Designing a minibinder for the flagellar protein FliJ

A phenylalanine sits in the middle of a helical patch on FliJ from Atopomonas, with tyrosines, leucines and a tryptophan nearby and charged residues around the edges. This patch is the site for an 81-residue minibinder. Nothing here is measured: every structure and every effect on binding is a prediction.

The target sequence: MADARIQRLMPAVMLAEKAEREAARVLGQCQQQLQGALNKLEELEQYRGEYQANWLESGRKGVSADWIQRYQRFLAQLDTAIMQQQQVVSLRRNHQEKAALQWRARQGRLEALRKVIERYRAEAAHKGALAEQKQLDELVARSHWRNRQP

The starting binder: MSKDEKLYERIKELFKERGLEDEFKKEIEELVKEYGLEKLPDLVPNLILEMAVRPDSEDEAKSKAIVEALREAYREFFASL

The two are predicted to dock like this:
């Protein structure tokens, strides 16, 4: 027969499990968004490296004034885009950190409830074992008493 | 053929190779119609950067293919300056 204390806790456990799953889902979404923003920043930094390498190679050959102006303009635009993407990364990190805190709180609540249930199960098992041992002791004692003759 | 025309035709070729003919008409042809062929070399770098940071959830493979084509064409154009 199920322990009544455990049955009384089950609605709270089910709600805590649901809350933990939802927080985990949100954290996963935040992690994916952060990774996406980091990938885009890496791509922009790669573009910048390629253009700087082209500048160094062209500088050894001599270049037109038009080339210099286009190169400088594009690098300035690229540096601006990188700075803006760094801000997106920072925002996504903040969102991920907040989601991780929420998930840990839900996890802690669920673990606390599970520990209470395990304690109740252990108490019930102990009481059952004591009752069974007492019954066995009475049967042995009764058998020994019965076998004695006047 | 002018350097600007070479850039335009190279973008057209690279888009065709990637199955992006509709996107070429929608994006590149319209830019040239609105601003003129001579402005294309100024506009392509801006388009590359704008597309590189687009959200991943919309046509990511198509956007990457467009960016790759534009980068390749612009690299050749830039080397010819």
């Amino acid at each position: 027969m199920a322990d009544a204390r455990i049955q009384r806790l089950m609605p709270a456990v089910m709600l805590a499990e649901k809350a933990e799953r939802e927080a985990a889902r949100v954290l996963g979404q935040c992690q994916q968004q952060l990774q996406g923003a980091l990938n885009k920043l890496e791509e922009l930094e790669q573009y910048r490296g390629e253009y700087q390498a082209n500048w160094l190679e062209s500088g050894r050959k001599g270049v037109s004034a038009d080339w210099i102006q286009r190169y400088q303009r594009f690098l300035a635009q690229l540096d601006t885009a990188i700075m803006q993407q760094q801000q997106v990364v920072s925002l996504r990190r903040n969102h991920q950190e907040k989601a991780a805190l929420q998930w840990r709180a839900r996890q802690g609540r669920l673990e606390a409830l599970r520990k209470v249930i395990e304690r109740y199960r252990a108490e019930a098992a102990h009481k059952g074992a004591l009752a069974e041992q007492k019954q066995l002791d009475e049967l042995v004692a009764r058998s020994h008493w019965r076998n004695r003759q006047p | 053929m002018s350097k600007d025309e070479k850039l335009y035709e190279r973008i057209k070729e690279l888009f065709k190779e990637r199955g992006l003919e509709d996107e070429f008409k929608k994006e590149i042809e319209e830019l040239v119609k609105e601003y003129g062929l001579e402005k294309l070399p100024d506009l392509v770098p801006n388009l590359i950067l704008e597309m590189a940071v687009r959200p991943d959830s919309e046509d990511e493979a198509k956007s990457k293919a467009i960016v790759e084509a534009l980068r390749e064409a612009y690299r050749e154009f830039f080397a010819s300056l």

The binder uses its third and fourth helices. On helix 3, Pro45 and Leu49 meet that phenylalanine, the target's Phe74. On helix 4, Arg71 lies against the target's Tyr47, and Phe78 against its Trp67 and Tyr71. Each design adds mutations to the running best, initially this starting binder.

Here is the call for p.Pro41Glu/p.Phe78Tyr: predicted binding is down. Pro41 only grazed the target's Arg70, while Phe78 lay against Trp67 and Tyr71, and the variant cannot be placed reliably. A hydroxyl may fit poorly among those rings, but the two mutations cannot be separated.

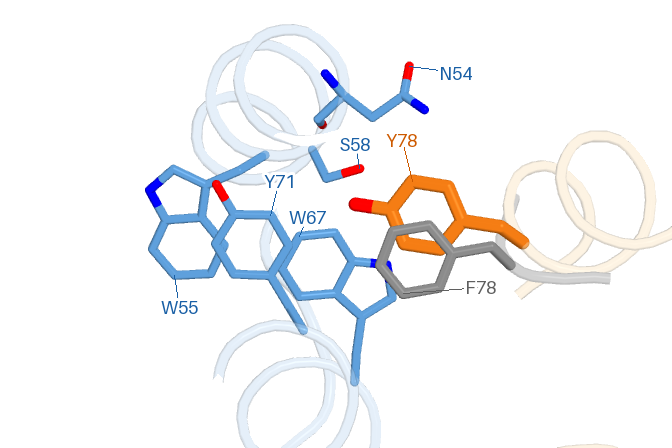
The p.Phe78Tyr mutation overlaid on the earlier pose near target Trp67 and Tyr71, with the old side chain gray, the new one orange and target residues blue. These views use one predicted model apiece and draw its polar contacts as dashes; the text goes by what most predictions agree on, which may be fewer bonds.

The model suggests that p.Asp42Glu/p.Asn46Arg leaves affinity about where it was. Glu42 keeps the salt bridge to the target's Arg70, while Arg46 trades a hydrogen bond to Gln77 for contact with Phe74. Gains and losses elsewhere may cancel, and the starting binder stays.

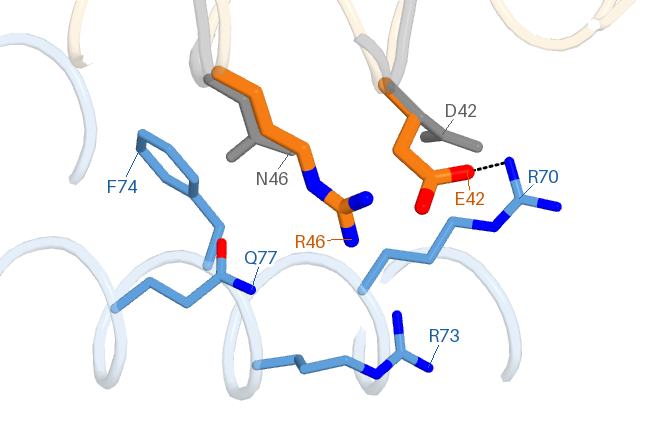
The p.Asp42Glu/p.Asn46Arg pair near target Arg70, Phe74 and Gln77, with the old binder overlaid on the new pose.

Once p.Phe78Met is introduced, the binder is predicted to hold much more tightly. Methionine keeps the helix 4 contacts with the target's Trp67 and Tyr71, reaches Arg70 and adds a backbone hydrogen bond to Trp67. The binder's Phe77 also settles against Arg70, and its Leu81 gains a backbone hydrogen bond to Ser64. A flexible hydrophobic chain probably fits here more easily than a rigid ring. This becomes the running best.

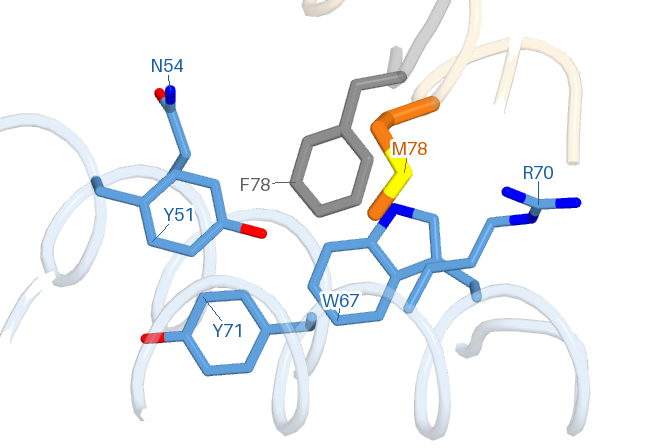
The p.Phe78Met mutation beside target Trp67, Arg70 and Tyr71.

Computationally, the binder carrying p.Arg54Lys binds comparably to the running best. This loop residue hydrogen-bonds to the target's Lys40 through the backbone before and after, which may be why the swap matters little. It is not kept.

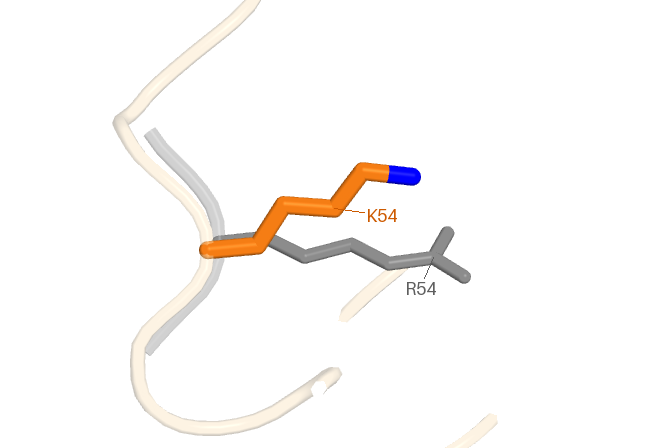
The p.Arg54Lys mutation, with no target residue close enough to draw.

For p.Lys64Asp, the call is a steep fall in predicted binding. In the running best, Lys64 on helix 4 forms a salt bridge with the target's Glu43. Aspartate likely turns that attraction into repulsion, and the model finds no dependable binding arrangement.

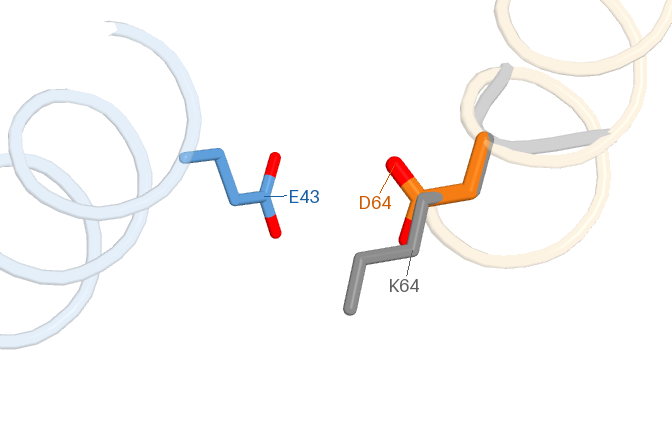
The p.Lys64Asp mutation overlaid on the earlier pose near target Glu43.

The model suggests that p.Leu49Gln leaves affinity far lower than before. Leu49 nestled among the target's Phe74, Gln77 and Leu78, and with glutamine the placement becomes uncertain. Burying a polar amide in this largely oily spot probably costs more than it returns.

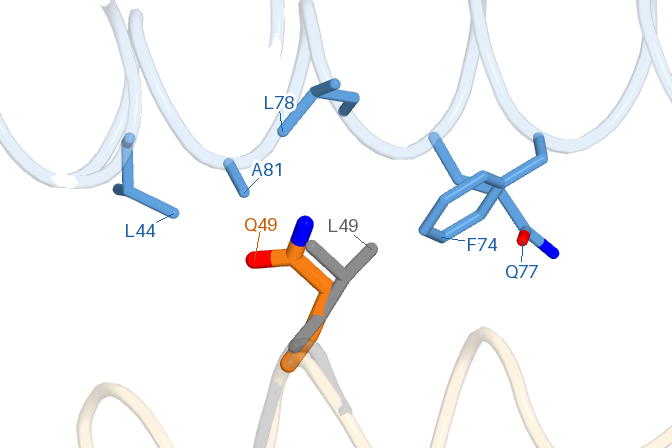
The p.Leu49Gln mutation overlaid on the earlier pose near target Phe74, Gln77 and Leu78.

With p.Pro45Asn/p.Val53Ile, the design becomes a weaker binder in the model. Asn45 still touches the target's Phe74 and adds a hydrogen bond to Tyr47, and Ile53 keeps valine's contact with Leu44. But the binder shifts, losing its Asn46 hydrogen bond and the salt bridges from its Asp42 to Arg73 and its Lys64 to Glu43. Those losses may outweigh the new contacts.

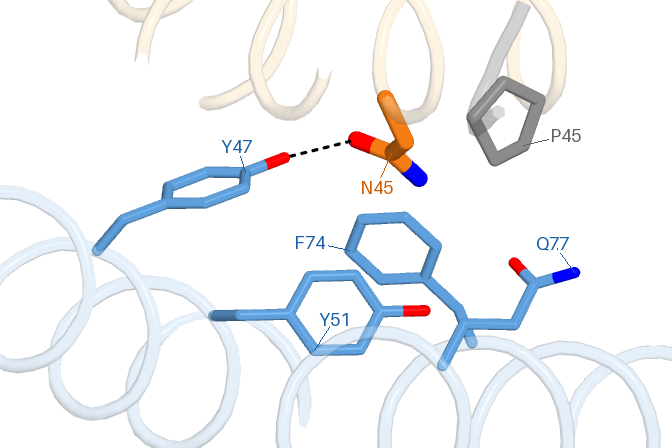
The p.Pro45Asn mutation near target Tyr47 and Phe74.

In the computation, the binder carrying p.Arg71Glu compares very unfavorably with the running best. Arg71 rested on the target's Tyr47 and paired with Glu50. Glutamate would bring two negative charges together, a plausible reason why no convincing complex emerges.

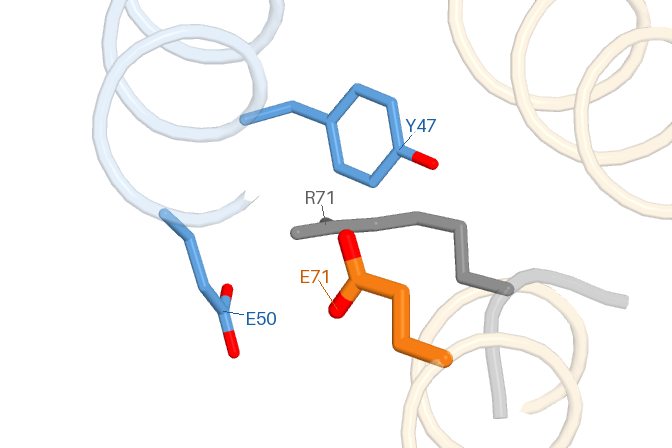
The p.Arg71Glu mutation near target Tyr47 and Glu50.

The call for p.Leu49Phe/p.Arg71Gln is that predicted binding is sharply down. The model cannot settle on a position for the binder. Phenylalanine may crowd leucine's place beside the target's Phe74 and Leu78, and glutamine cannot form the salt bridge to Glu50. Either could be responsible.

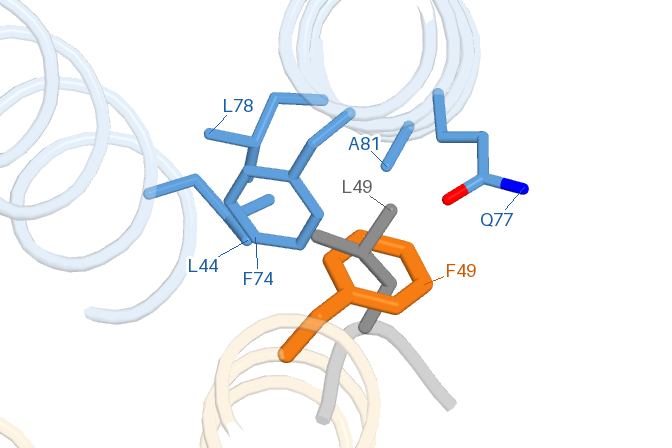
The p.Leu49Phe mutation near target Phe74, Gln77 and Leu78.

According to the model, p.Phe77Pro leaves affinity much lower. The binder's Phe77 lay against the target's Arg70, and the variant has no reliable placement. Proline removes the ring and lacks the backbone hydrogen a helix needs, so it may also distort helix 4.

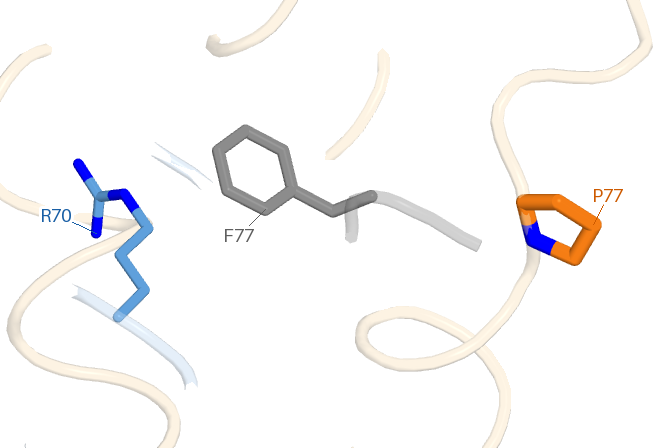
The p.Phe77Pro mutation overlaid on the earlier pose near target Arg70.

Once p.Met51Glu/p.Arg71Lys is introduced, the design is expected to be a tighter binder. Position 51 on helix 3 has no lasting target contact in either form, and Lys71 preserves arginine's contacts with the target's Tyr47 and Glu50. The binder's Leu49 now also reaches Ala81. These contacts do little to explain the gain or assign it to one mutation. Both carry forward.

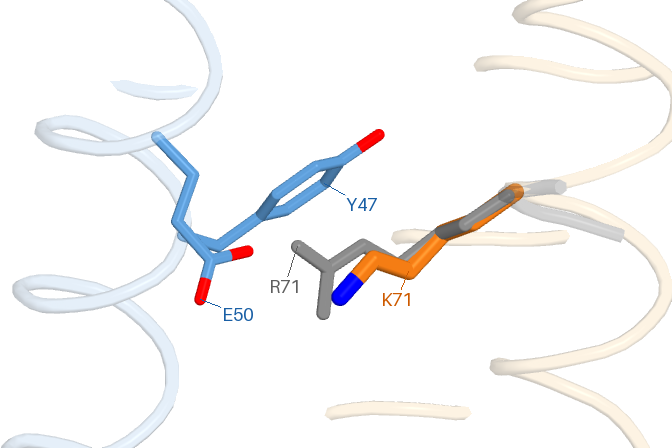
The p.Arg71Lys mutation near target Tyr47 and Glu50.

Computationally, the binder carrying p.Arg54Ala/p.Met78Phe binds far less favorably than the running best. Ala54 keeps the backbone bond to the target's Lys40. The binder shifts, however, and the restored Phe78 leaves Arg70 and Tyr71 for the target's Asn54, Trp55 and Ser58, while still touching Trp67. This fits the earlier preference for methionine, though alanine may contribute.

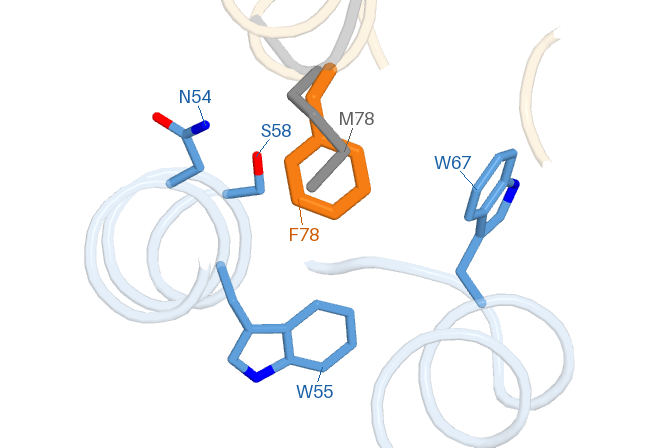
The p.Met78Phe mutation near target Asn54, Trp55, Ser58 and Trp67, with the old binder overlaid on the new pose.

Here is the call for p.Asp56Gly: predicted binding is flat. Although this loop aspartate paired with the target's Lys40 at the start, it only brushes it in the running best, as does glycine. There seems little to lose, and the running best stands.

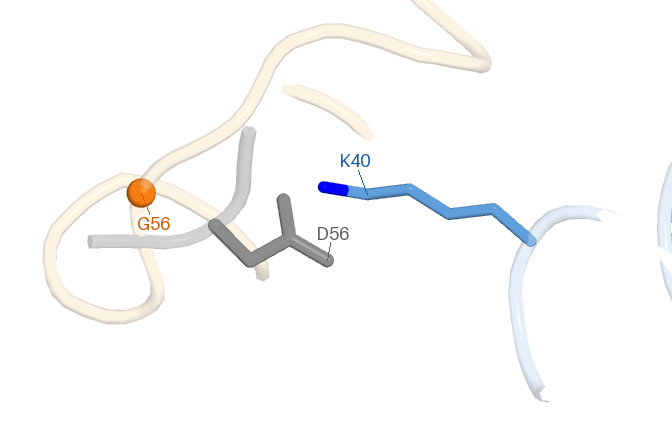
The p.Asp56Gly mutation near target Lys40.

The model suggests that p.Pro45Gly/p.Ala52Arg leaves affinity far below the running best. Where Ala52 hardly reached the target, arginine pairs with Glu43 and touches Leu44. But Gly45 gives up most of the contact with the target's Phe74, and the binder's Asn46 loses its hydrogen bond. Glycine may also loosen helix 3, so arginine is not necessarily at fault.

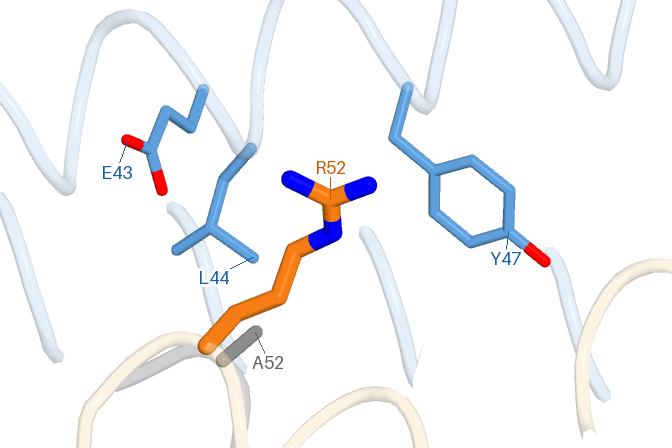
The p.Ala52Arg mutation near target Glu43, Leu44 and Tyr47.

After p.Ile48Trp/p.Phe77Gln, the binder is predicted to be much weaker. Ile48 on helix 3 sat against the target's Tyr47, and Phe77 against Arg70, but the variant's position is unclear. Tryptophan may be too bulky, glutamine may miss the ring's broad contact, or both.

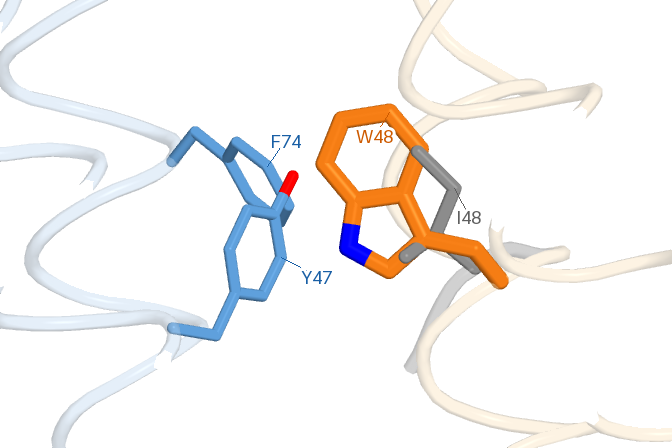
The p.Ile48Trp mutation overlaid on the earlier pose near target Tyr47 and Phe74.

In the computation, the binder carrying p.Ala52Met compares favorably with the running best. Alanine only skimmed the target's Lys40 and Leu44, whereas methionine stretches from helix 3 across Glu43, Leu44 and Tyr47. The binder's Tyr74 also gains contact with the target's Phe74. The longer hydrophobic chain appears to fill unused space, and it is kept.

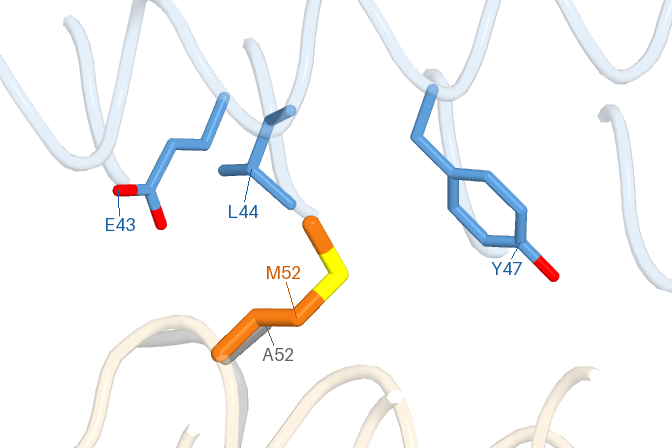
The p.Ala52Met mutation beside target Glu43, Leu44 and Tyr47.

For p.Leu49Tyr/p.Phe77Lys, the call is a large drop in predicted binding, with no trustworthy complex. Tyrosine may overfill leucine's niche among the target's Phe74, Gln77, Leu78 and Ala81. Lysine would put a positive charge where the ring met the target's Arg70. Their shares of the loss are unknown.

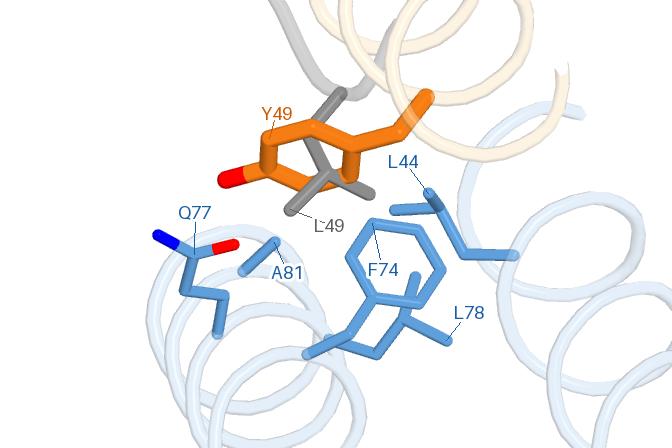
The p.Leu49Tyr mutation near target Phe74, Gln77, Leu78 and Ala81.

The model suggests that p.Ile48Tyr leaves affinity much lower than before. Tyrosine keeps isoleucine's contacts with the target's Tyr47 and Phe74 and even adds a hydrogen bond to Tyr47. Yet the binder's Leu49 loses Ala81, and its Tyr74 loses Phe74. The ring may push its neighbors away, though these changes only partly explain so large a drop.

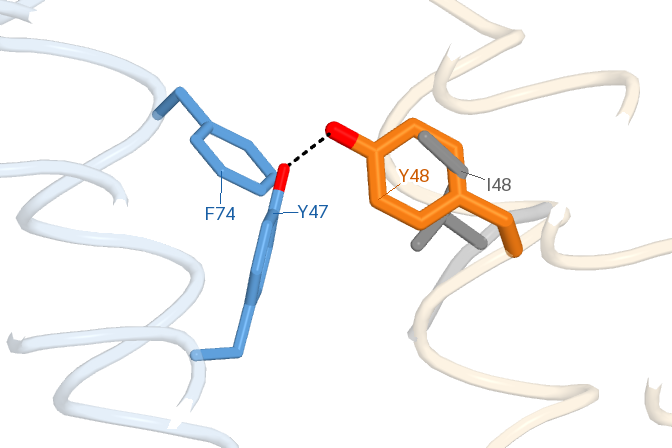
The p.Ile48Tyr mutation near target Tyr47 and Phe74.

The best design overall carries p.Met51Glu/p.Ala52Met/p.Arg71Lys/p.Phe78Met. It is predicted to bind far better than the starting binder, with a confidently modelled interface.

Its sequence: MSKDEKLYERIKELFKERGLEDEFKKEIEELVKEYGLEKLPDLVPNLILEEMVRPDSEDEAKSKAIVEALKEAYREFMASL

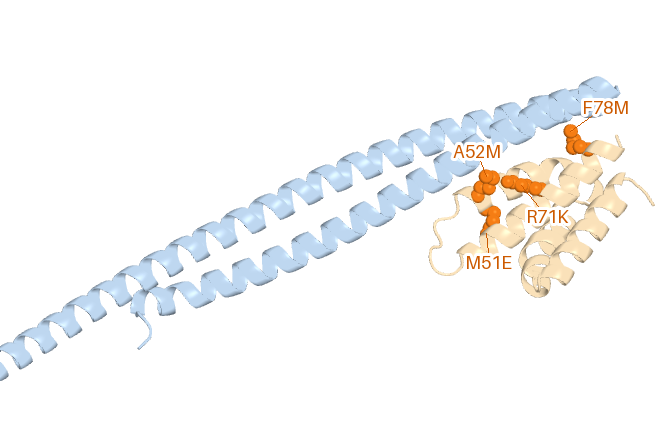
The final complex, with the target pale blue, the binder pale orange and the side chains that differ from the start as orange spheres.

For this target, the predictions favor nonpolar, non-aromatic side chains along helix 3 of the binder: Pro45, Ile48 and Leu49 around the target's Phe74, and Met52 across Leu44 and Tyr47. On helix 4, they favor flexible Met78 against the target's Trp67 and Tyr71, with Phe77 beside Arg70. At the edges, they favor positive binder residues at 64 and 71, near the target's Glu43 and Glu50, although neither salt bridge is evident in the final model. Every running best also keeps an acid at 42, facing the target's Arg70, while loop positions 54 and 56 tolerate some change.

The predictions argue against acids at binder positions 64 and 71, glutamine at 49, tyrosine at 48 and proline at 77. Other large rings at 48 and 49 and replacements for Pro45 also look risky, though they appear only alongside other mutations. Here, an extra hydrogen bond or salt bridge does not seem to make up for disturbing the hydrophobic fit.